# Designing a minibinder against a Cro/Cl family transcriptional regulator

The target is a Cro/Cl family transcriptional regulator from Pseudomonadota.

Target sequence: MNLLEYMKPLSREELEDFAARCKTSAGQIKQVAYGHRRASAALAIDIDRETKGAVSCDQLRPDIDWAYLRSRQPSAA

Starting binder sequence: SRREQEQILAEFEKWHVRLLNNDDEDSAEGKRIVRILIRLHARVARVFGFEPVSAAKLKGMSVSALEEAFQAAYKRAKSILNQ

Predicted structure:
Amino acid sequence: MNLLEYMKPLSREELEDFAARCKTSAGQIKQVAYGHRRASAALAIDIDRETKGAVSCDQLRPDIDWAYLRSRQPSAA
Amino acid sequence: SRREQEQILAEFEKWHVRLLNNDDEDSAEGKRIVRILIRLHARVARVFGFEPVSAAKLKGMSVSALEEAFQAAYKRAKSILNQ
Repeated sequence: MNLLEYMKPLSREELEDFAARCKTSAGQIKQVAYGHRRASAALAIDIDRETKGAVSCDQLRPDIDWAYLRSRQPSAA
Repeated sequence: SRREQEQILAEFEKWHVRLLNNDDEDSAEGKRIVRILIRLHARVARVFGFEPVSAAKLKGMSVSALEEAFQAAYKRAKSILNQ
């Protein structure tokens, strides 16, 4: 799902809380969702984490080679 | 003209961003932003040659609905500009 779809059912307070968890403001989240601003890589990661992958960092920043970054990390998974 | 399209769309986007960042919809500033956007929406539709949502209908909408209506106009204008 995209960020606009994710945020639409949220109340004002829920959106403010979500934005705070992403270390930003509700206004910034809205600007990204409406396409007036591109999410930074850090914000894209925060949104991916806080939506539990429903709004992926791959979608928010398709210009970043996330597959490469994932493949470089020696991890158990 | 292309220049006129670019100028009015840039102005419309600026005020749409201000609406998105406004914390108090009942404030004088919030109401002023909406009034400006309703006027700019009609100008954007005229300059780009599409049917606007009427000012009467917009005035009856919640701020959330207004944000979406203005986004729809912005997207349509931007799509035309990129043709």

All structures and binding outcomes here are predictions from modelled complexes of the two proteins, not measurements.

## Binder helices 1 and 4

Predicted binding after E67R, in binder helix 4, is far worse than that of the starting design, the initial running best. Binder E67 lies against target K30 and forms a salt bridge with it, whereas the arginine variant has no reliable modelled placement. The likely cause is that an attractive charge pair becomes a repulsive one.

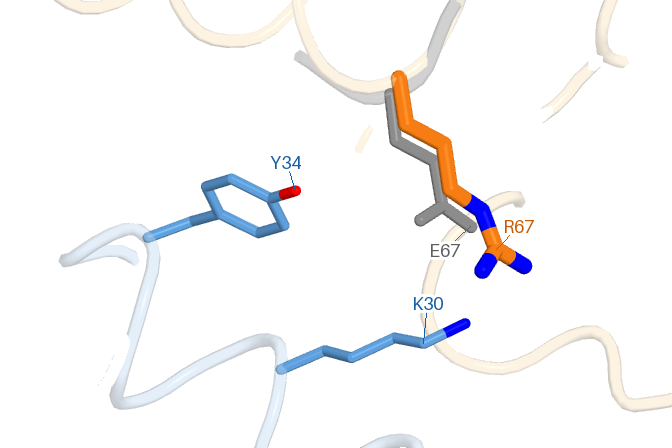
E67R laid onto the earlier design's pose, with the old side chain in gray, the new one in orange, and target K30 and Y34 in blue. Here and below, any dashes link polar atoms that lie close in one sampled model; the description keeps to bonds found in a majority of the models.

The L20W+E68M variant is expected to bind much less tightly than the running best. Binder L20, in helix 1, nestles among target K30, Q31 and Y34, while binder E68, in helix 4, only grazes target K8 and Y34. The new complex is too uncertain to interpret, and this variant cannot apportion blame between its substitutions.

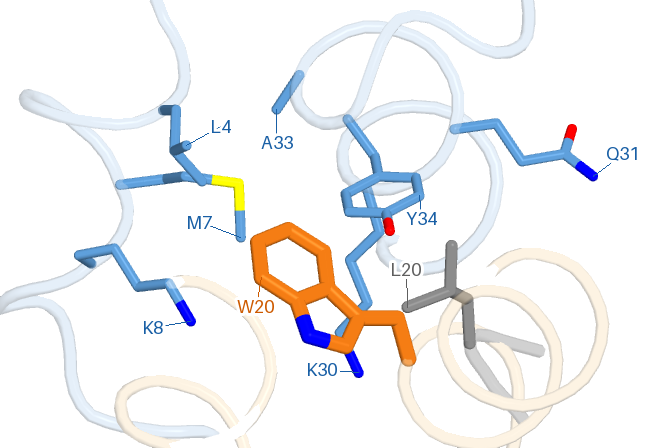
L20W with surrounding target residues, including K30, Q31 and Y34.

For E67D, the prediction is that binding deteriorates. Aspartate keeps the negative charge but is one methylene shorter, so it may reach target K30 less easily. That remains an inference, because the variant's position on the target is unresolved.

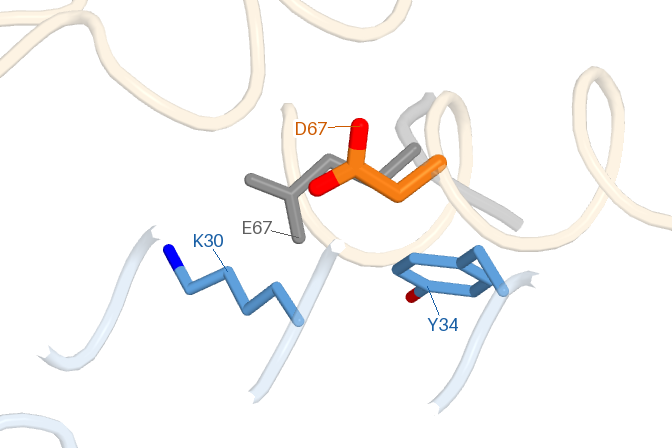
E67D beside target K30 and Y34.

Once E13Q+E67K is made, the modelled interaction is severely undermined. Binder E13, in helix 1, ordinarily touches target H36 and hydrogen bonds to it, but no dependable contacts emerge for this variant. A lysine facing target K30 repeats the charge reversal of E67R and could account for the loss, although the effect of E13Q is not separated.

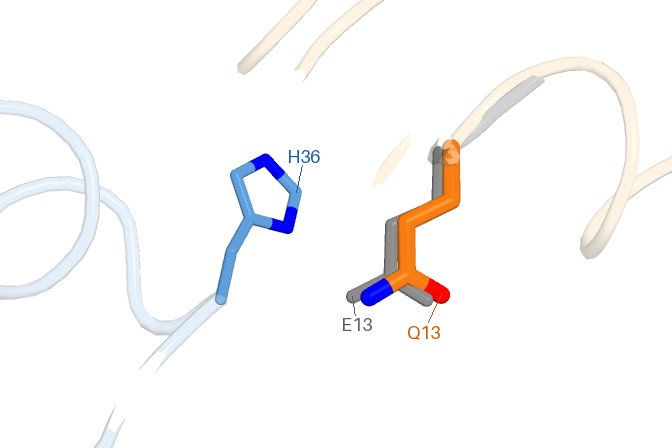
E13Q near target H36, with the variant laid onto the earlier design's pose.

Computed binding after L20G is worse than that of the running best. Glycine removes the side chain that fits against target K30, Q31 and Y34, and the binder finds no convincing placement. Both the missing nonpolar surface and glycine's tendency to loosen a helix may contribute.

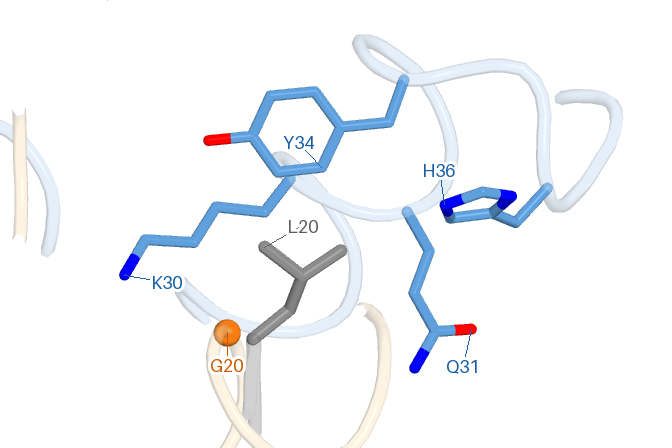
L20G with target K30, Q31, Y34 and H36.

## Around target H36, Q31 and K30

The E13Y variant is predicted to bind about as well as the running best, and is not carried forward. Tyrosine still rests on target H36 but lacks the glutamate's hydrogen bond. Binder H16 also loses its hydrogen bond to target H36 and its contact with target Y34, and binder V17 parts from target Q31. An aromatic ring against the target histidine may offset these losses.

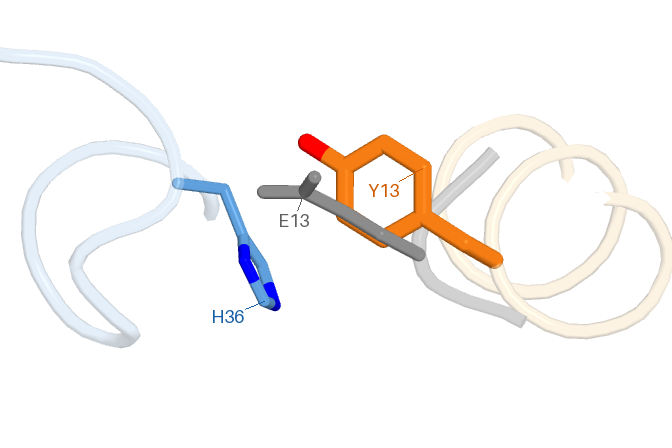
E13Y next to target H36.

The takeaway for V17L is that predicted binding deteriorates sharply. Binder V17, in helix 1, sits against target Q31 and H36; with leucine, no well-defined complex forms in the model. Leucine is just one carbon larger but branches farther from the backbone, which suggests a space sensitive to shape.

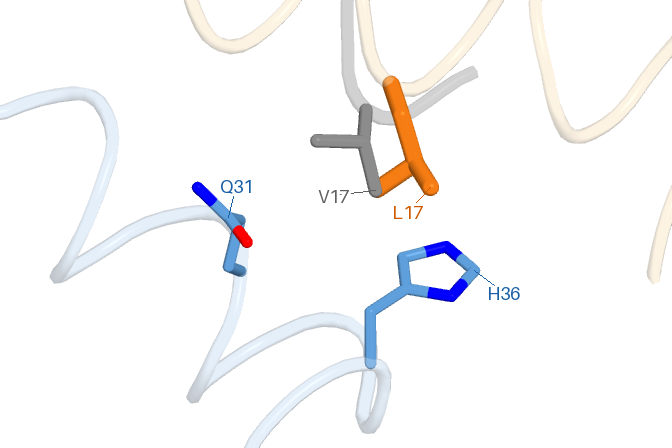
V17L facing target Q31 and H36.

With E67W in place, the computed interaction is greatly weakened. Tryptophan cannot replace the salt bridge to target K30, and the binder's orientation becomes uncertain. A bulky neutral residue thus fares badly here, as a positive one does, pointing to a need for the acid itself.

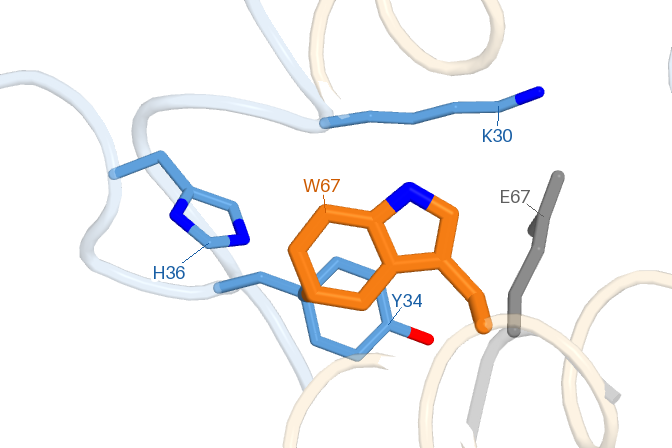
E67W with target K30, Y34 and H36.

Binding after L20E is predicted to be far worse than that of the running best. Although target K30 is close enough to suggest a charge pair, no trustworthy arrangement results. Glutamate probably pays heavily to shed water in the spot where leucine lies against target K30, Q31 and Y34.

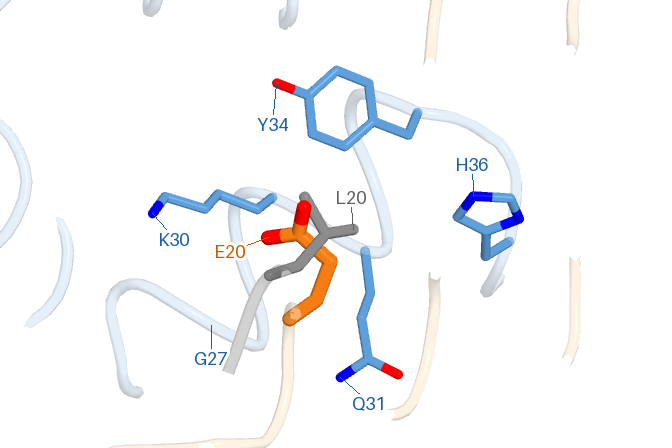
L20E among target G27, K30, Q31, Y34 and H36.

The Y74W variant should, by prediction, bind more tightly, and it becomes the running best. In binder helix 4, Y74 leans on target H36, whereas W74 covers both target G35 and H36. Glycine leaves its backbone accessible, and the broader indole ring plausibly makes use of that surface on the target loop.

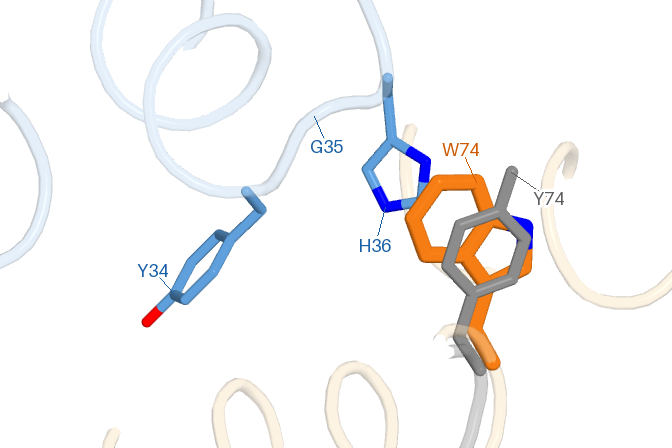
Y74W beside target Y34, G35 and H36.

For E13H, made on the design that now carries W74, modelled binding deteriorates. Histidine preserves both the packing and a hydrogen bond with target H36, and binder Q71 gains a hydrogen bond to the same residue. These contacts do not explain the decline.

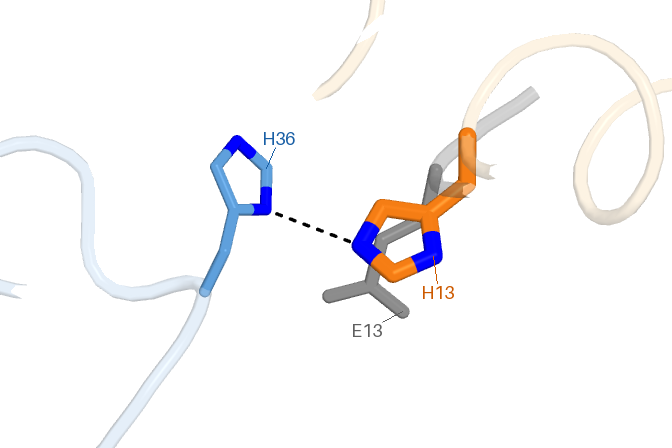
E13H next to target H36.

## Binder position 68 and helix 1

Once E68Y is made, the predicted interaction stays about as in the running best, which is retained. The glutamate's marginal contact with target K8 and Y34 gives way to tyrosine packing against target L4. The added nonpolar contact may merely balance the loss of a negative charge near the lysine.

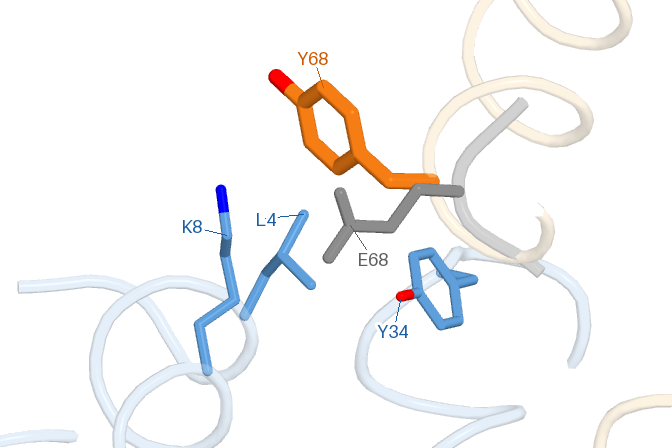
E68Y with target L4, K8 and Y34.

Modelled binding after L20W alone is far worse than that of the running best. Leucine's fit against target K30, Q31 and Y34 is replaced by an ill-defined complex, presumably because the indole is too large. This substitution is therefore enough to cause a loss like that seen with L20W+E68M.

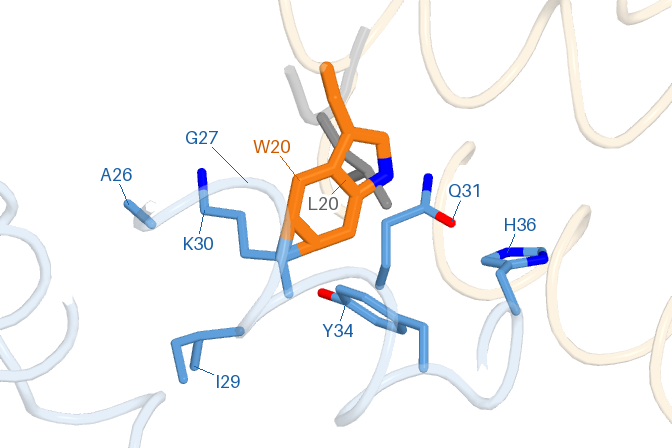
L20W amid target residues including G27, K30, Q31 and Y34.

The V17I+E68M variant is expected to bind about as well as the running best, and neither substitution is kept. Binder I17 maintains valine's contacts with target Q31 and H36, binder M68 settles against target K8 and Y34, and binder E13 loses its hydrogen bond to target H36. Isoleucine shares valine's beta branching, which may explain the contrast with leucine, though the two substitutions could also be offsetting each other.

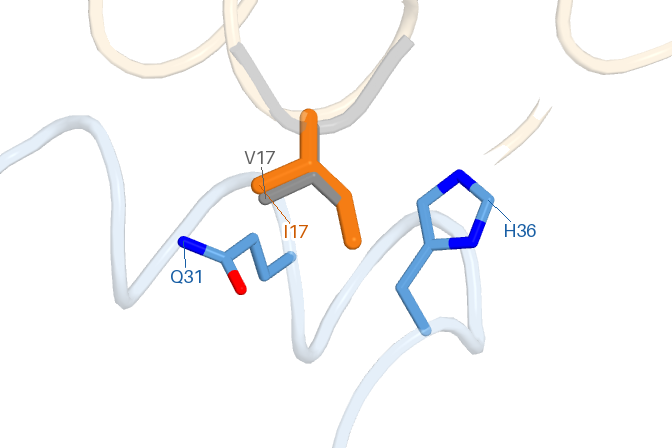
V17I facing target Q31 and H36.

The computed result for E68W is that binding deteriorates. Tryptophan presses against target L4 and K8, where glutamate only skims target K8 and Y34. More contact is evidently insufficient: the large ring may fit too awkwardly to repay the lost charge, as tyrosine seems to do.

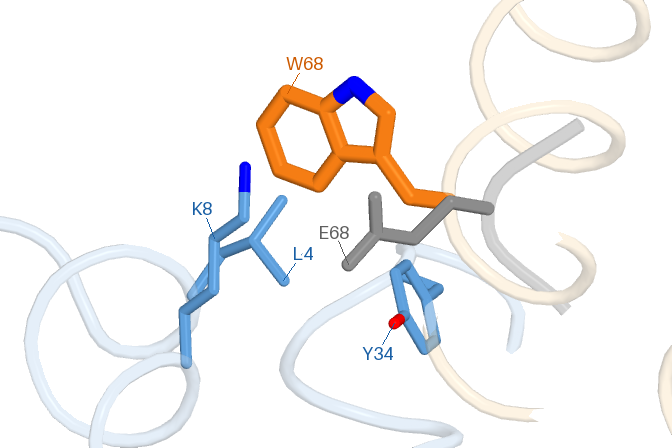
E68W with target L4, K8 and Y34.

Once E68D is made, the predicted interaction is strengthened, and D68 joins W74 in the running best. Unlike the loosely engaged glutamate, aspartate forms a salt bridge with target K8 and a hydrogen bond to target Y34. Binder S64 also gains backbone and side-chain hydrogen bonds to target K8, while binder E67 loses its packing on target K30 but keeps the salt bridge. The shorter acid appears to hold its charge where the target can use it.

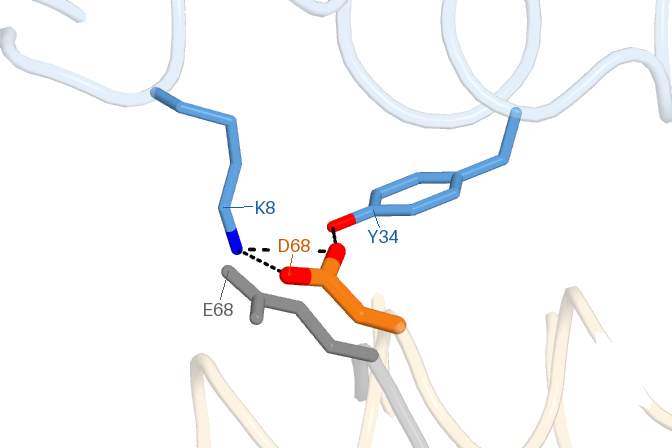
E68D beside target K8 and Y34.

Predicted binding after E13R is far worse than that of the running best. Arginine still lies along target H36, with its hydrogen bond now going to that residue's backbone. So modest a change in contacts hardly explains the loss. Charge might, since two arginines follow H36 in the target sequence; neutral tyrosine is tolerated here, while histidine, which can take up a proton, is less so.

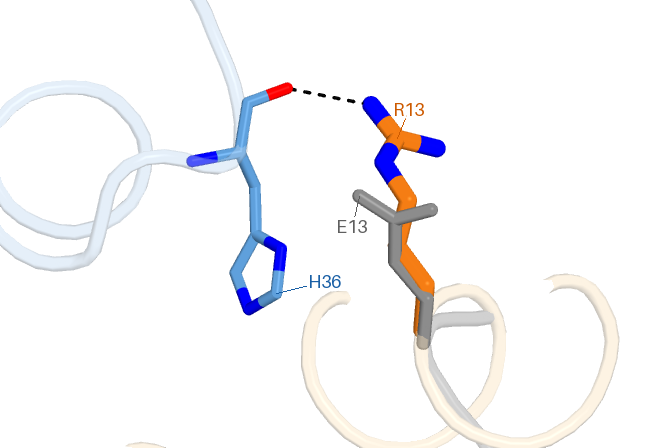
E13R next to target H36.

## The binder loop and helices 1, 2 and 4

The N21T+D23W variant is expected to bind less tightly than the running best. In binder helix 1, position 21 exchanges a hydrogen bond to target Q31 for contact with target G27. In the following loop, binder W23 keeps the backbone hydrogen bond to target R12 and spreads over target R12, L15, A26 and K30. Binder L20 gains a backbone hydrogen bond to target K30 but leaves target Q31, and binder H16 leaves target Y34. The losses may outweigh the new surface, but neither substitution can be singled out.

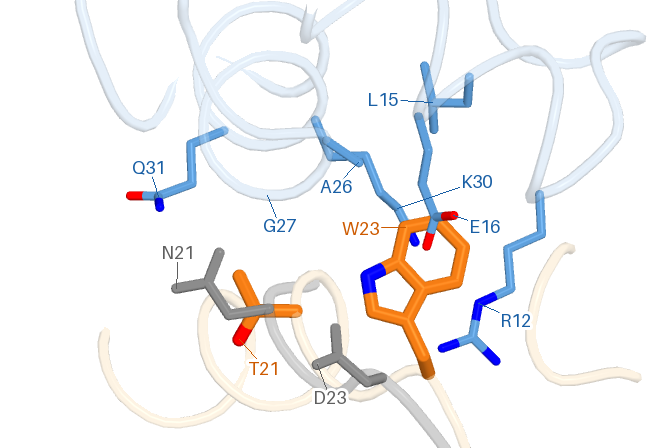
N21T+D23W with target residues including R12, L15, A26, G27, K30 and Q31.

For I38K+Q71G, the prediction is that binding improves, and both substitutions are kept. Binder position 38, in helix 2, makes no lasting target contact with either side chain. In helix 4, binder Q71 lies against target Y34 and hydrogen bonds to its backbone, whereas G71 scarcely reaches it. Binder E67 regains its packing on target K30, and binder D68 now packs against target K8.

Three other contacts disappear: the binder E13 hydrogen bond and H16 packing with target H36, and the binder S64 backbone hydrogen bond to target K8. Glycine may let helix 4 sit closer, or lysine may act indirectly on the binder's fold, but the credit belongs only to the pair.

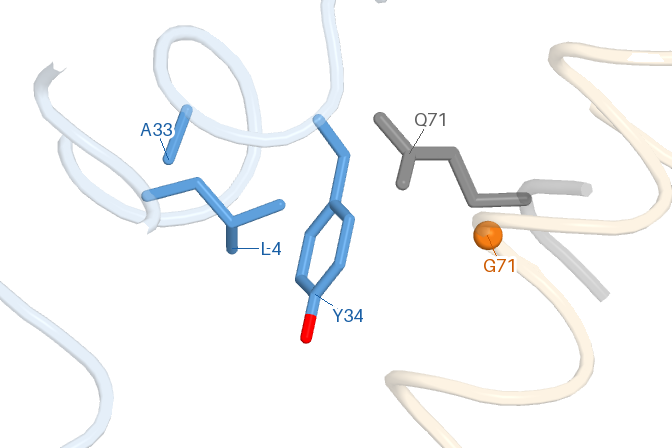
Q71G with target L4, A33 and Y34.

## The interface as a whole

The best design overall carries I38K+E68D+Q71G+Y74W. It is predicted to bind far better than the starting design, and its interface is modelled with confidence.

Final binder sequence: SRREQEQILAEFEKWHVRLLNNDDEDSAEGKRIVRILKRLHARVARVFGFEPVSAAKLKGMSVSALEDAFGAAWKRAKSILNQ

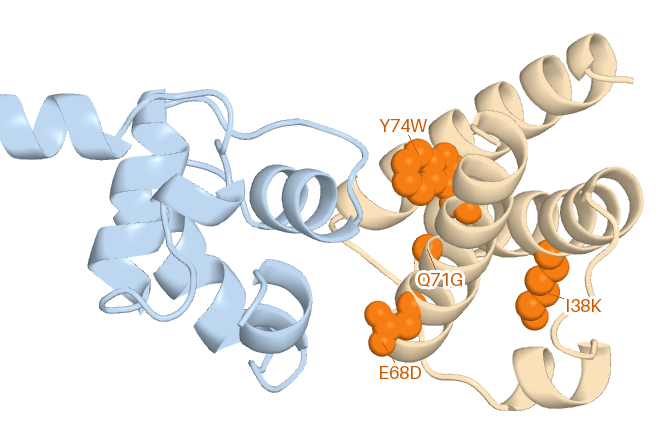
The final complex, with the target in pale blue, the binder in pale orange, and side chains that differ from the start as orange spheres.

On binder helix 1, the predictions favor closely fitted aliphatic side chains: leucine at 20 against target K30, Q31 and Y34, and valine, or perhaps isoleucine, at 17 against target Q31 and H36. Binder position 13 accepts glutamate or tyrosine. Around these residues, binder H16, N21 and the D23 backbone hydrogen bond to target H36, Q31 and R12, respectively, although no variant tests any of the three alone.

On binder helix 4, the predictions favor two acids of different lengths, glutamate at 67 for target K30 and aspartate at 68 for target K8 and Y34, together with tryptophan at 74 over target G35 and H36. Glycine at 71 is supported only in company with lysine at 38.

The binder choices to avoid, by the same predictions, are leucine at 17; glycine, glutamate or tryptophan at 20; histidine and especially arginine at 13; a positive, bulky or shortened side chain at 67; tryptophan at 68; and N21T+D23W. In these models, matching the target's shape and charge counts for more than simply adding contacts.